This site on the addiction module protein from Hymenobacter poses a mixed chemical problem. Its helices present basic and acidic side chains among aromatic and aliphatic ones, so a binder has to cover greasy surface while also accommodating the charges beside it.

Target sequence: MIYDTLTPDQLMGLTSEEIRAIIRKIGQRINQLHDQAQAILPTEEREKLSAEWRSIVQVRKTLYDRLYELGEDAFLAQAA

Starting nanobody: EVQLVESGGGLVQAGGSLRLSCVASGIPFFLHELAWYRQPPGNERDWVATIVGDSTYYADSVKGRFTVSRDNAKNTLYLQMNSLEPEDTATYYCWDEDYEIWGQGTLVTVSS

The two are predicted to dock like this:
């Protein structure tokens, strides 16, 4: 797994920029899992993809909840 | 190629309502982490709302008045704007966090 469940202490130590960077890496992994799931796969392999998907979607939700706790400045528009 | 196209902007009276749309393409819509931002004339682009999965998050200035939602069958993100105020006047942009791309924007003008 690229990212396991973050502990509360690990989460509290991240800046908004660090959280957004992790969120984007999770998004990249979700896209990869989606692409892999387009193939005809053995049931066992498909089940592993589904399990990873559920795990990292939950980590992503936790990260967004934390980002929101940090305040609206955490959602600042990304500059070029 | 991921693309975002906003529509639904226009002129509306204060107290009125307007519904914005953002059509996303390039990957399955339910995978997108999408947000609305707005840029008032002569100002910075401010965060409005974010939707990811079943979770929604709102800026304080729009809570209770704006609702972000999505229709996966149409690959469309919506922003329902109620009780509009002149301060809501801005170009509204759709943003995809994962692909770091903006739509072209749709102008909303709220007259007093």
């Amino acid at each position: 797994m690229i990212y396991d469940t973050l502990t509360p202490d690990q989460l509290m130590g991240l800046t908004s920029e660090e959280i957004r960077a992790i969120i984007r890496k999770i998004g990249q992994r979700i896209n990869q899992l989606h692409d892999q799931a387009q193939a005809i796969l053995p049931t066992e392999e498909r089940e592993k993809l589904s399990a990873e998907w559920r795990s990292i979607v939950q980590v992503r939700k936790t990260l967004y909840d934390r980002l929101y706790e940090l305040g609206e400045d955490a959602f600042l528009a990304q500059a070029a | 190629e991921v693309q975002l196209v906003e529509s639904g902007g226009g002129l509306v009276q204060a107290g009125g309502s307007l519904r914005l749309s953002c059509v996303a393409s390039g990957i399955p819509f339910f995978l997108h982490e999408l947000a609305w931002y707005r840029q008032p004339p002569g100002n910075e682009r401010d965060w409005v709302a974010t939707i990811v999965g079943d979770s929604t998050y709102y800026a304080d200035s729009v809570k209770g008045r704006f609702t972000v939602s999505r229709d996966n069958a149409k690959n469309t993100l919506y922003l329902q704007m109620n009780s509009l105020e002149p301060e809501d006047t801005a170009t509204y942009y759709c943003w995809d966090e994962d692909y770091e791309i903006w739509g072209q924007g749709t102008l909303v003008t709220v007259s007093s």

Numbering runs sequentially along each chain, without an antibody scheme. All structures and binding effects here came from computation, not measurement.

At the start, the nanobody's CDR1 lay against the target's Ile30, His34 and Trp53, CDR2 against Tyr64 and Tyr68, and CDR3 beside Arg20 and Arg24. Each step was compared with the parent, meaning the best design up to then.

## Step 1: E33I+E97F+Y99N

E33I+E97F+Y99N was predicted to impair binding. In CDR1, Glu33 had formed a salt bridge with the target's Arg60 and a hydrogen bond to Tyr64, whereas isoleucine only rested against Arg60. In CDR3, Phe97 traded salt bridges with the target's Arg20 and Arg24 for packing on Ile23 and Arg24, while Asn99 kept tyrosine's hydrogen bond to the target's Asn31. Losing acids beside arginines was a plausible cause.

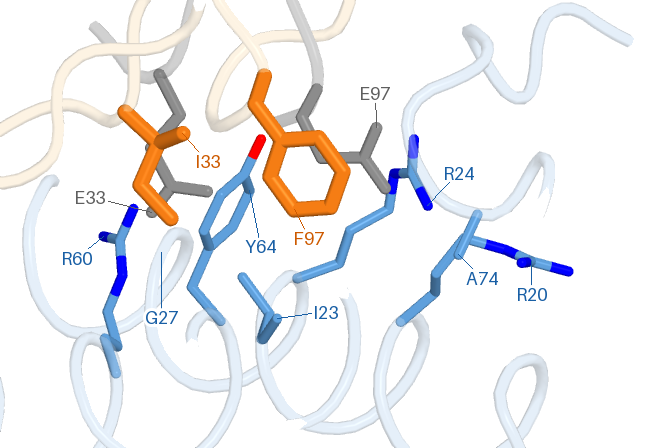
E97F and E33I near the target's Arg20, Arg24, Arg60 and Tyr64, with old side chains gray, new ones orange and target residues blue. Dashes in these pictures mark polar contacts in a single prediction; the description keeps to bonds found in a majority of the models.

## Step 2: Y57E+Y58K+D98E

Introduced into the parent, Y57E+Y58K+D98E produced a large predicted loss in binding. No reliable pose emerged. CDR2's Tyr57 had lain against the target's Tyr64, Asp65 and Tyr68, Tyr58 had bonded to Tyr68 through its backbone, and CDR3's Asp98 had touched Gly27. An acid replacing a ring beside Asp65 looked unfavorable, but the mutations were not separated.

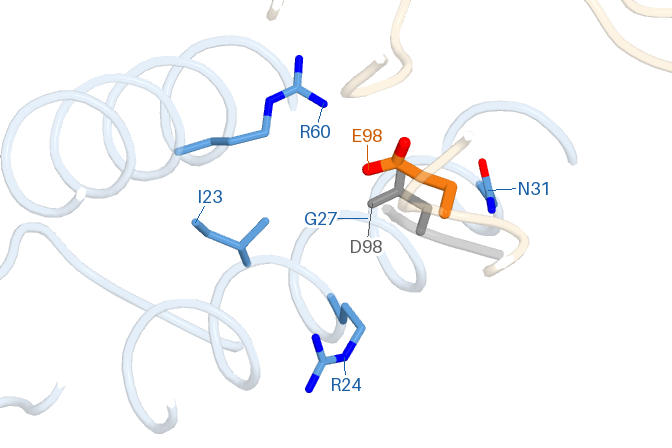
D98E laid onto the parent's pose, near the target's Arg24, Gly27 and Arg60.

## Step 3: L31I

The L31I variant was expected to bind far less tightly than the parent, and it had no dependable pose. CDR1's Leu31 had nestled against the target's Ile30, His34 and Trp53. Isoleucine is similarly greasy but branches nearer the backbone, which suggested that shape mattered here.

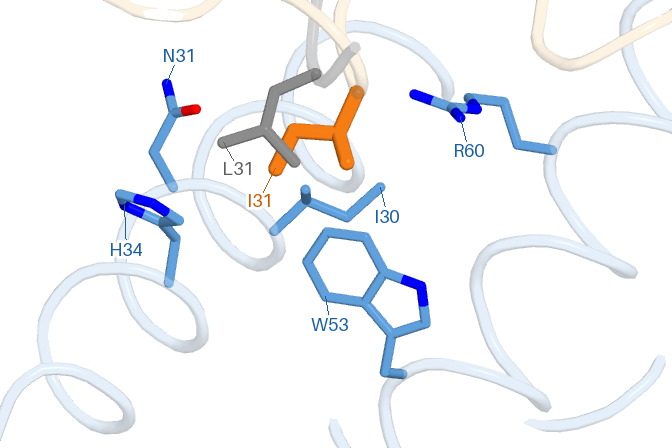
L31I laid onto the parent's pose, near the target's Ile30, His34 and Trp53.

## Step 4: H32N

The H32N variant's predicted binding fell short of the parent's. CDR1's His32 had no steady contact, and asparagine only grazed the target's His34. Elsewhere the binder's Glu97 lost its salt bridge to Arg20, and its Thr50 moved from Tyr64 to Phe75, so the cost may have been indirect.

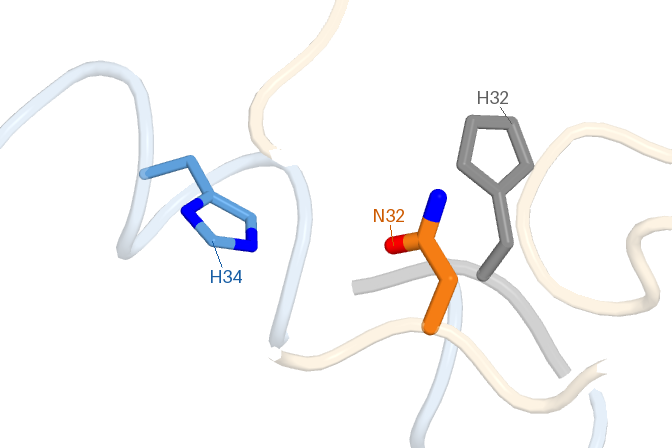
H32N beside the target's His34.

## Step 5: E33I

Once E33I was introduced alone, the modelled interaction weakened. Isoleucine still leaned on the target's Arg60 and Tyr64, but could form neither the salt bridge nor the hydrogen bond. The pose shifted, and the binder's Leu31 left His34. Packing alone apparently did not replace the polar contacts.

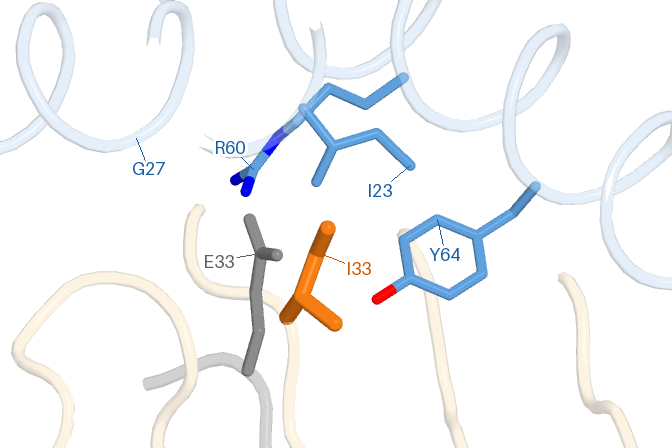
E33I near the target's Arg60 and Tyr64.

## Step 6: H32N+E33S+Y99N

H32N+E33S+Y99N was predicted to improve binding, and this variant became the parent. The binder's Asn32 now hydrogen-bonded to the target's Asn31, while Asn99 gave up the bond that tyrosine had made there. Ser33 lost the Arg60 salt bridge but kept the hydrogen bond to the target's Tyr64, so a charge at 33 seemed dispensable. H32N had done worse alone, and the credit belonged to the combination.

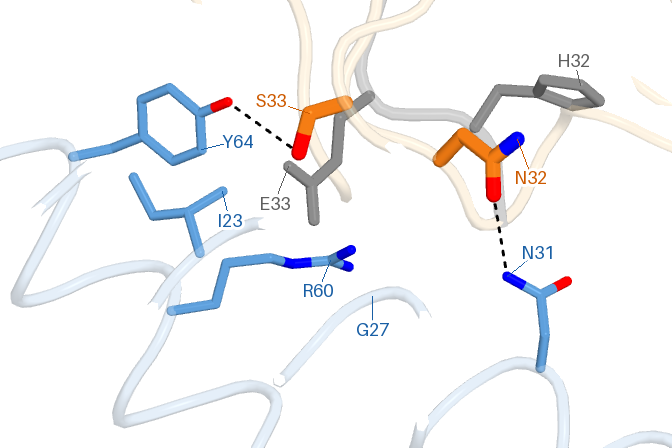
E33S and H32N near the target's Asn31, Arg60 and Tyr64.

## Step 7: L34M

In the new parent, L34M produced a predicted loss in binding. Neither side chain at this CDR1 position held a steady target contact. The binder's Asn32 lost its hydrogen bond and Glu97 its packing against Arg24, perhaps because methionine altered how the loops were supported.

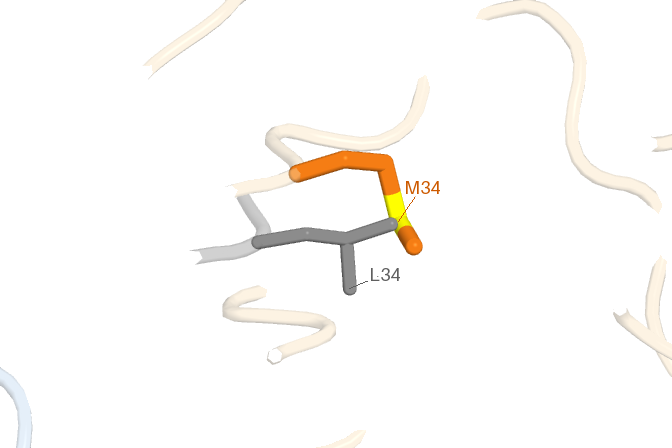
L34M, with no target residue close enough to draw.

## Step 8: S33R

The S33R variant was predicted to bind much less tightly than the parent, with no trustworthy pose. Serine had hydrogen-bonded to the target's Tyr64. Arginine brought bulk and positive charge close to the target's Arg60, and either could have been the trouble.

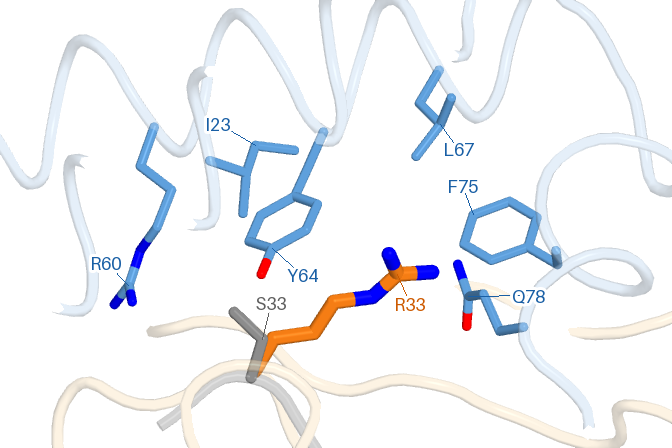
S33R near the target's Arg60 and Tyr64.

## Step 9: N32S+S33P+E97F

In the prediction, N32S+S33P+E97F underperformed the parent. Ser32 dropped the hydrogen bond to the target's Asn31, and Pro33 touched Arg60 and Tyr64 without bonding to either. Phe97 left the target's Arg20 and Arg24 for Gln78. Every mutation removed a polar contact, so none could be singled out.

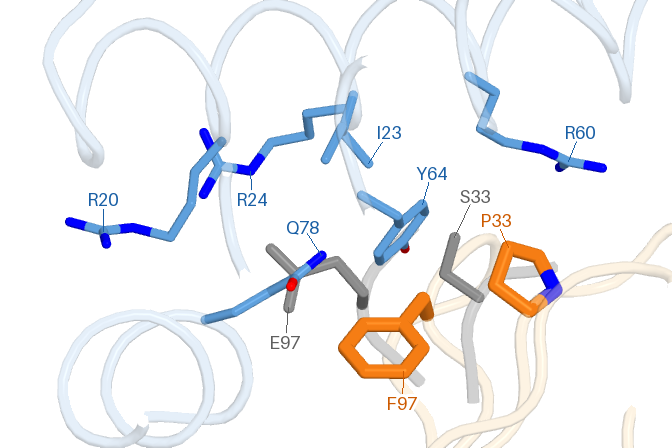
E97F and S33P near the target's Arg20, Arg24, Arg60, Tyr64 and Gln78.

## Step 10: L31G+N32V+E100I

With L31G+N32V+E100I introduced, the computed interaction weakened sharply, and the pose was uncertain. Glycine removed the side chain that had met the target's Ile30 and His34. Valine could not repeat Asn32's hydrogen bond, nor isoleucine the salt bridge from CDR3's Glu100 to the target's Arg24. Any of these might have contributed.

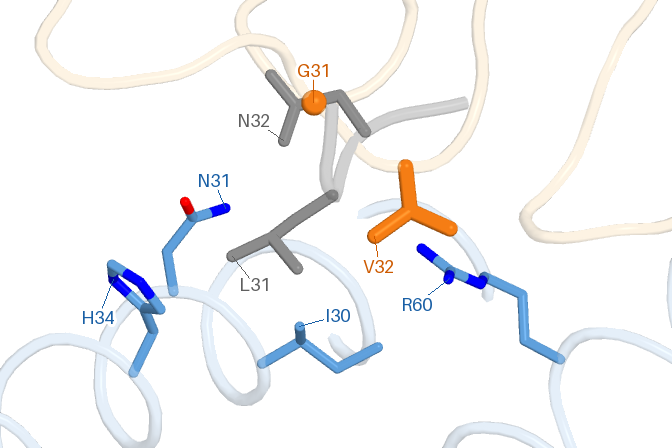
L31G and N32V laid onto the parent's pose, near the target's Ile30, Asn31 and His34.

## Step 11: Y57R+E97P+E100D

Y57R+E97P+E100D was expected to impair binding severely. No pose could be trusted, leaving only the old contacts to reason from. The mutations removed Tyr57's ring from beside the target's Tyr64 and Tyr68, and altered both glutamates that had paired with Arg24.

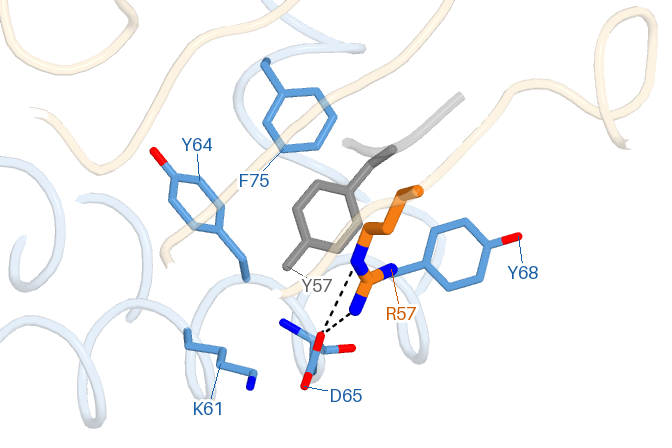
Y57R near the target's Tyr64, Asp65 and Tyr68.

## Step 12: S33K+Y57H+Y58D

Added to the parent, S33K+Y57H+Y58D produced a large modelled loss in binding, again without a credible pose. Lysine put a positive charge near the target's Arg60, histidine shortened the side chain that had bonded to Asp65, and aspartate replaced a ring in CDR2. Their individual costs remained unknown.

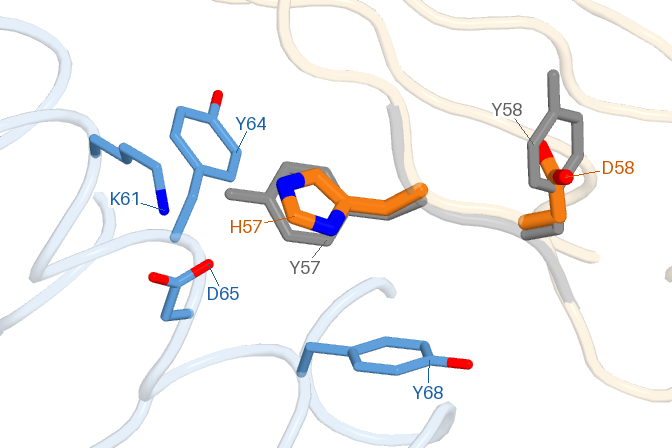
Y57H and Y58D laid onto the parent's pose, near the target's Tyr64, Asp65 and Tyr68.

## Step 13: A59L

The A59L variant was expected to bind far more weakly than the parent. CDR2's Ala59 had just brushed the target's Glu72, and leucine pressed against it. Meanwhile the binder's Leu31 lost His34 and Asn32 lost its hydrogen bond. Extra bulk beside an acid may have nudged the whole binder.

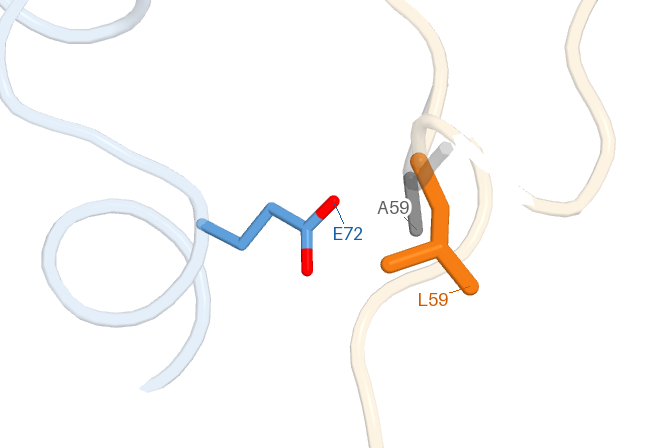
A59L beside the target's Glu72.

## Step 14: D98E

The D98E variant outperformed the parent in predicted binding and replaced it. Asp98 had only skimmed the target, whereas glutamate settled against Gly27 and formed a salt bridge with Arg60. One more methylene apparently gave the acid enough reach. This pointed to the CDR2 mutations as the likelier problem in step 2, although the parents differed.

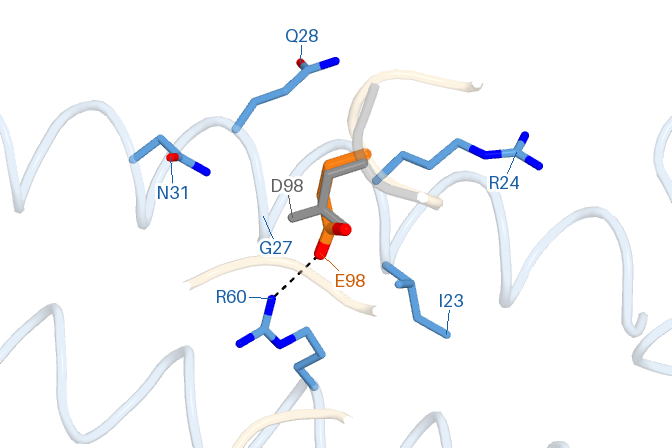
D98E near the target's Gly27 and Arg60.

## Step 15: E100D

Once E100D was introduced, the modelled interaction weakened greatly. Glu100 had lain along the target's Arg24 and formed a salt bridge with it, but aspartate made no steady contact. The binder's Leu31 and Asn32 also lost contacts. The charge was unchanged, so the shorter reach was the likely cause.

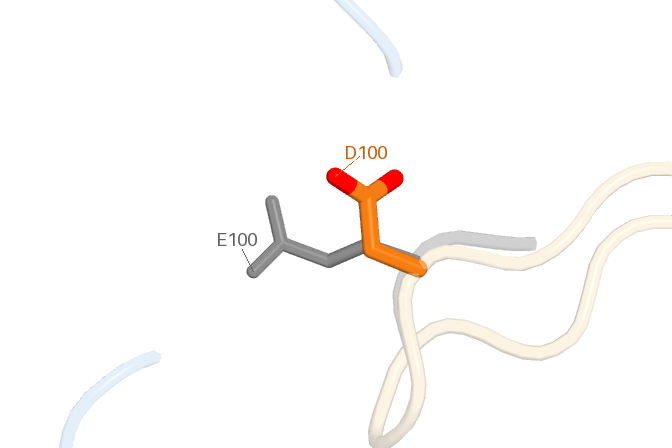
E100D with the parent laid onto the new pose, and no target residue close enough to draw.

## Step 16: F29L

F29L was predicted to improve binding, and it was carried forward. Neither side chain at this CDR1 position touched the target steadily, so the contacts did not explain the gain.

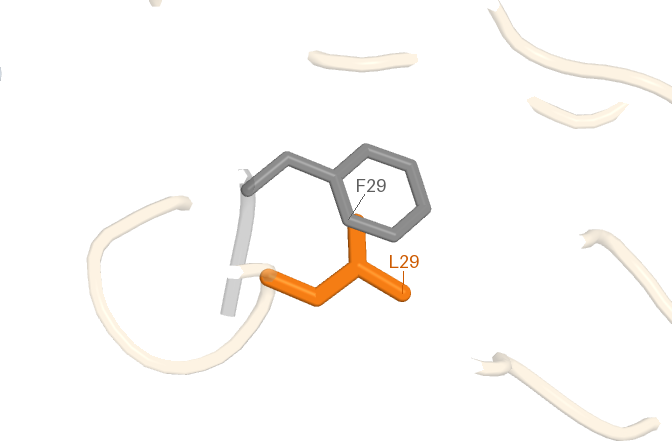
F29L, with no target residue close enough to draw.

## What the predictions favored

The best design carried F29L+H32N+E33S+D98E+Y99N. It was predicted to bind far better than the start, with a confidently modelled interface.

Final nanobody: EVQLVESGGGLVQAGGSLRLSCVASGIPLFLNSLAWYRQPPGNERDWVATIVGDSTYYADSVKGRFTVSRDNAKNTLYLQMNSLEPEDTATYYCWDEENEIWGQGTLVTVSS

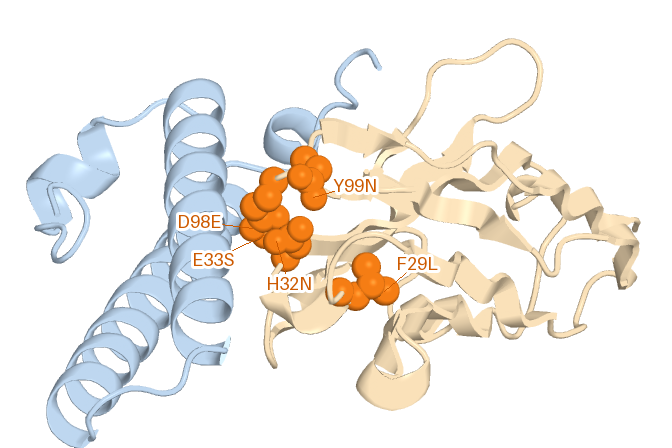
The final complex, with the target pale blue, the binder pale orange and the changed side chains as orange spheres.

The predictions favored glutamates at binder positions 97, 98 and 100, facing the target's Arg20, Arg24 and Arg60. Length mattered as well as charge, since glutamate beat aspartate at both 98 and 100. In CDR1 they favored leucine at 31 against the target's Ile30, His34 and Trp53, and a hydrogen-bonding partner for Tyr64 at 33. Asn32 was favored only in combination with Ser33 and Asn99.

The binder's Tyr57 covered the target's Tyr64 and Tyr68, and every variant replacing it fared badly, though always alongside other mutations. Framework residues Tyr37, Trp47 and Trp102 contacted the target's C-terminal region but were never varied.

The changes to avoid, on these predictions, were isoleucine at binder position 31, a basic or purely greasy side chain at 33, methionine at 34, leucine's bulk at 59, and shortening or removing the acids that faced the target's arginines from CDR3.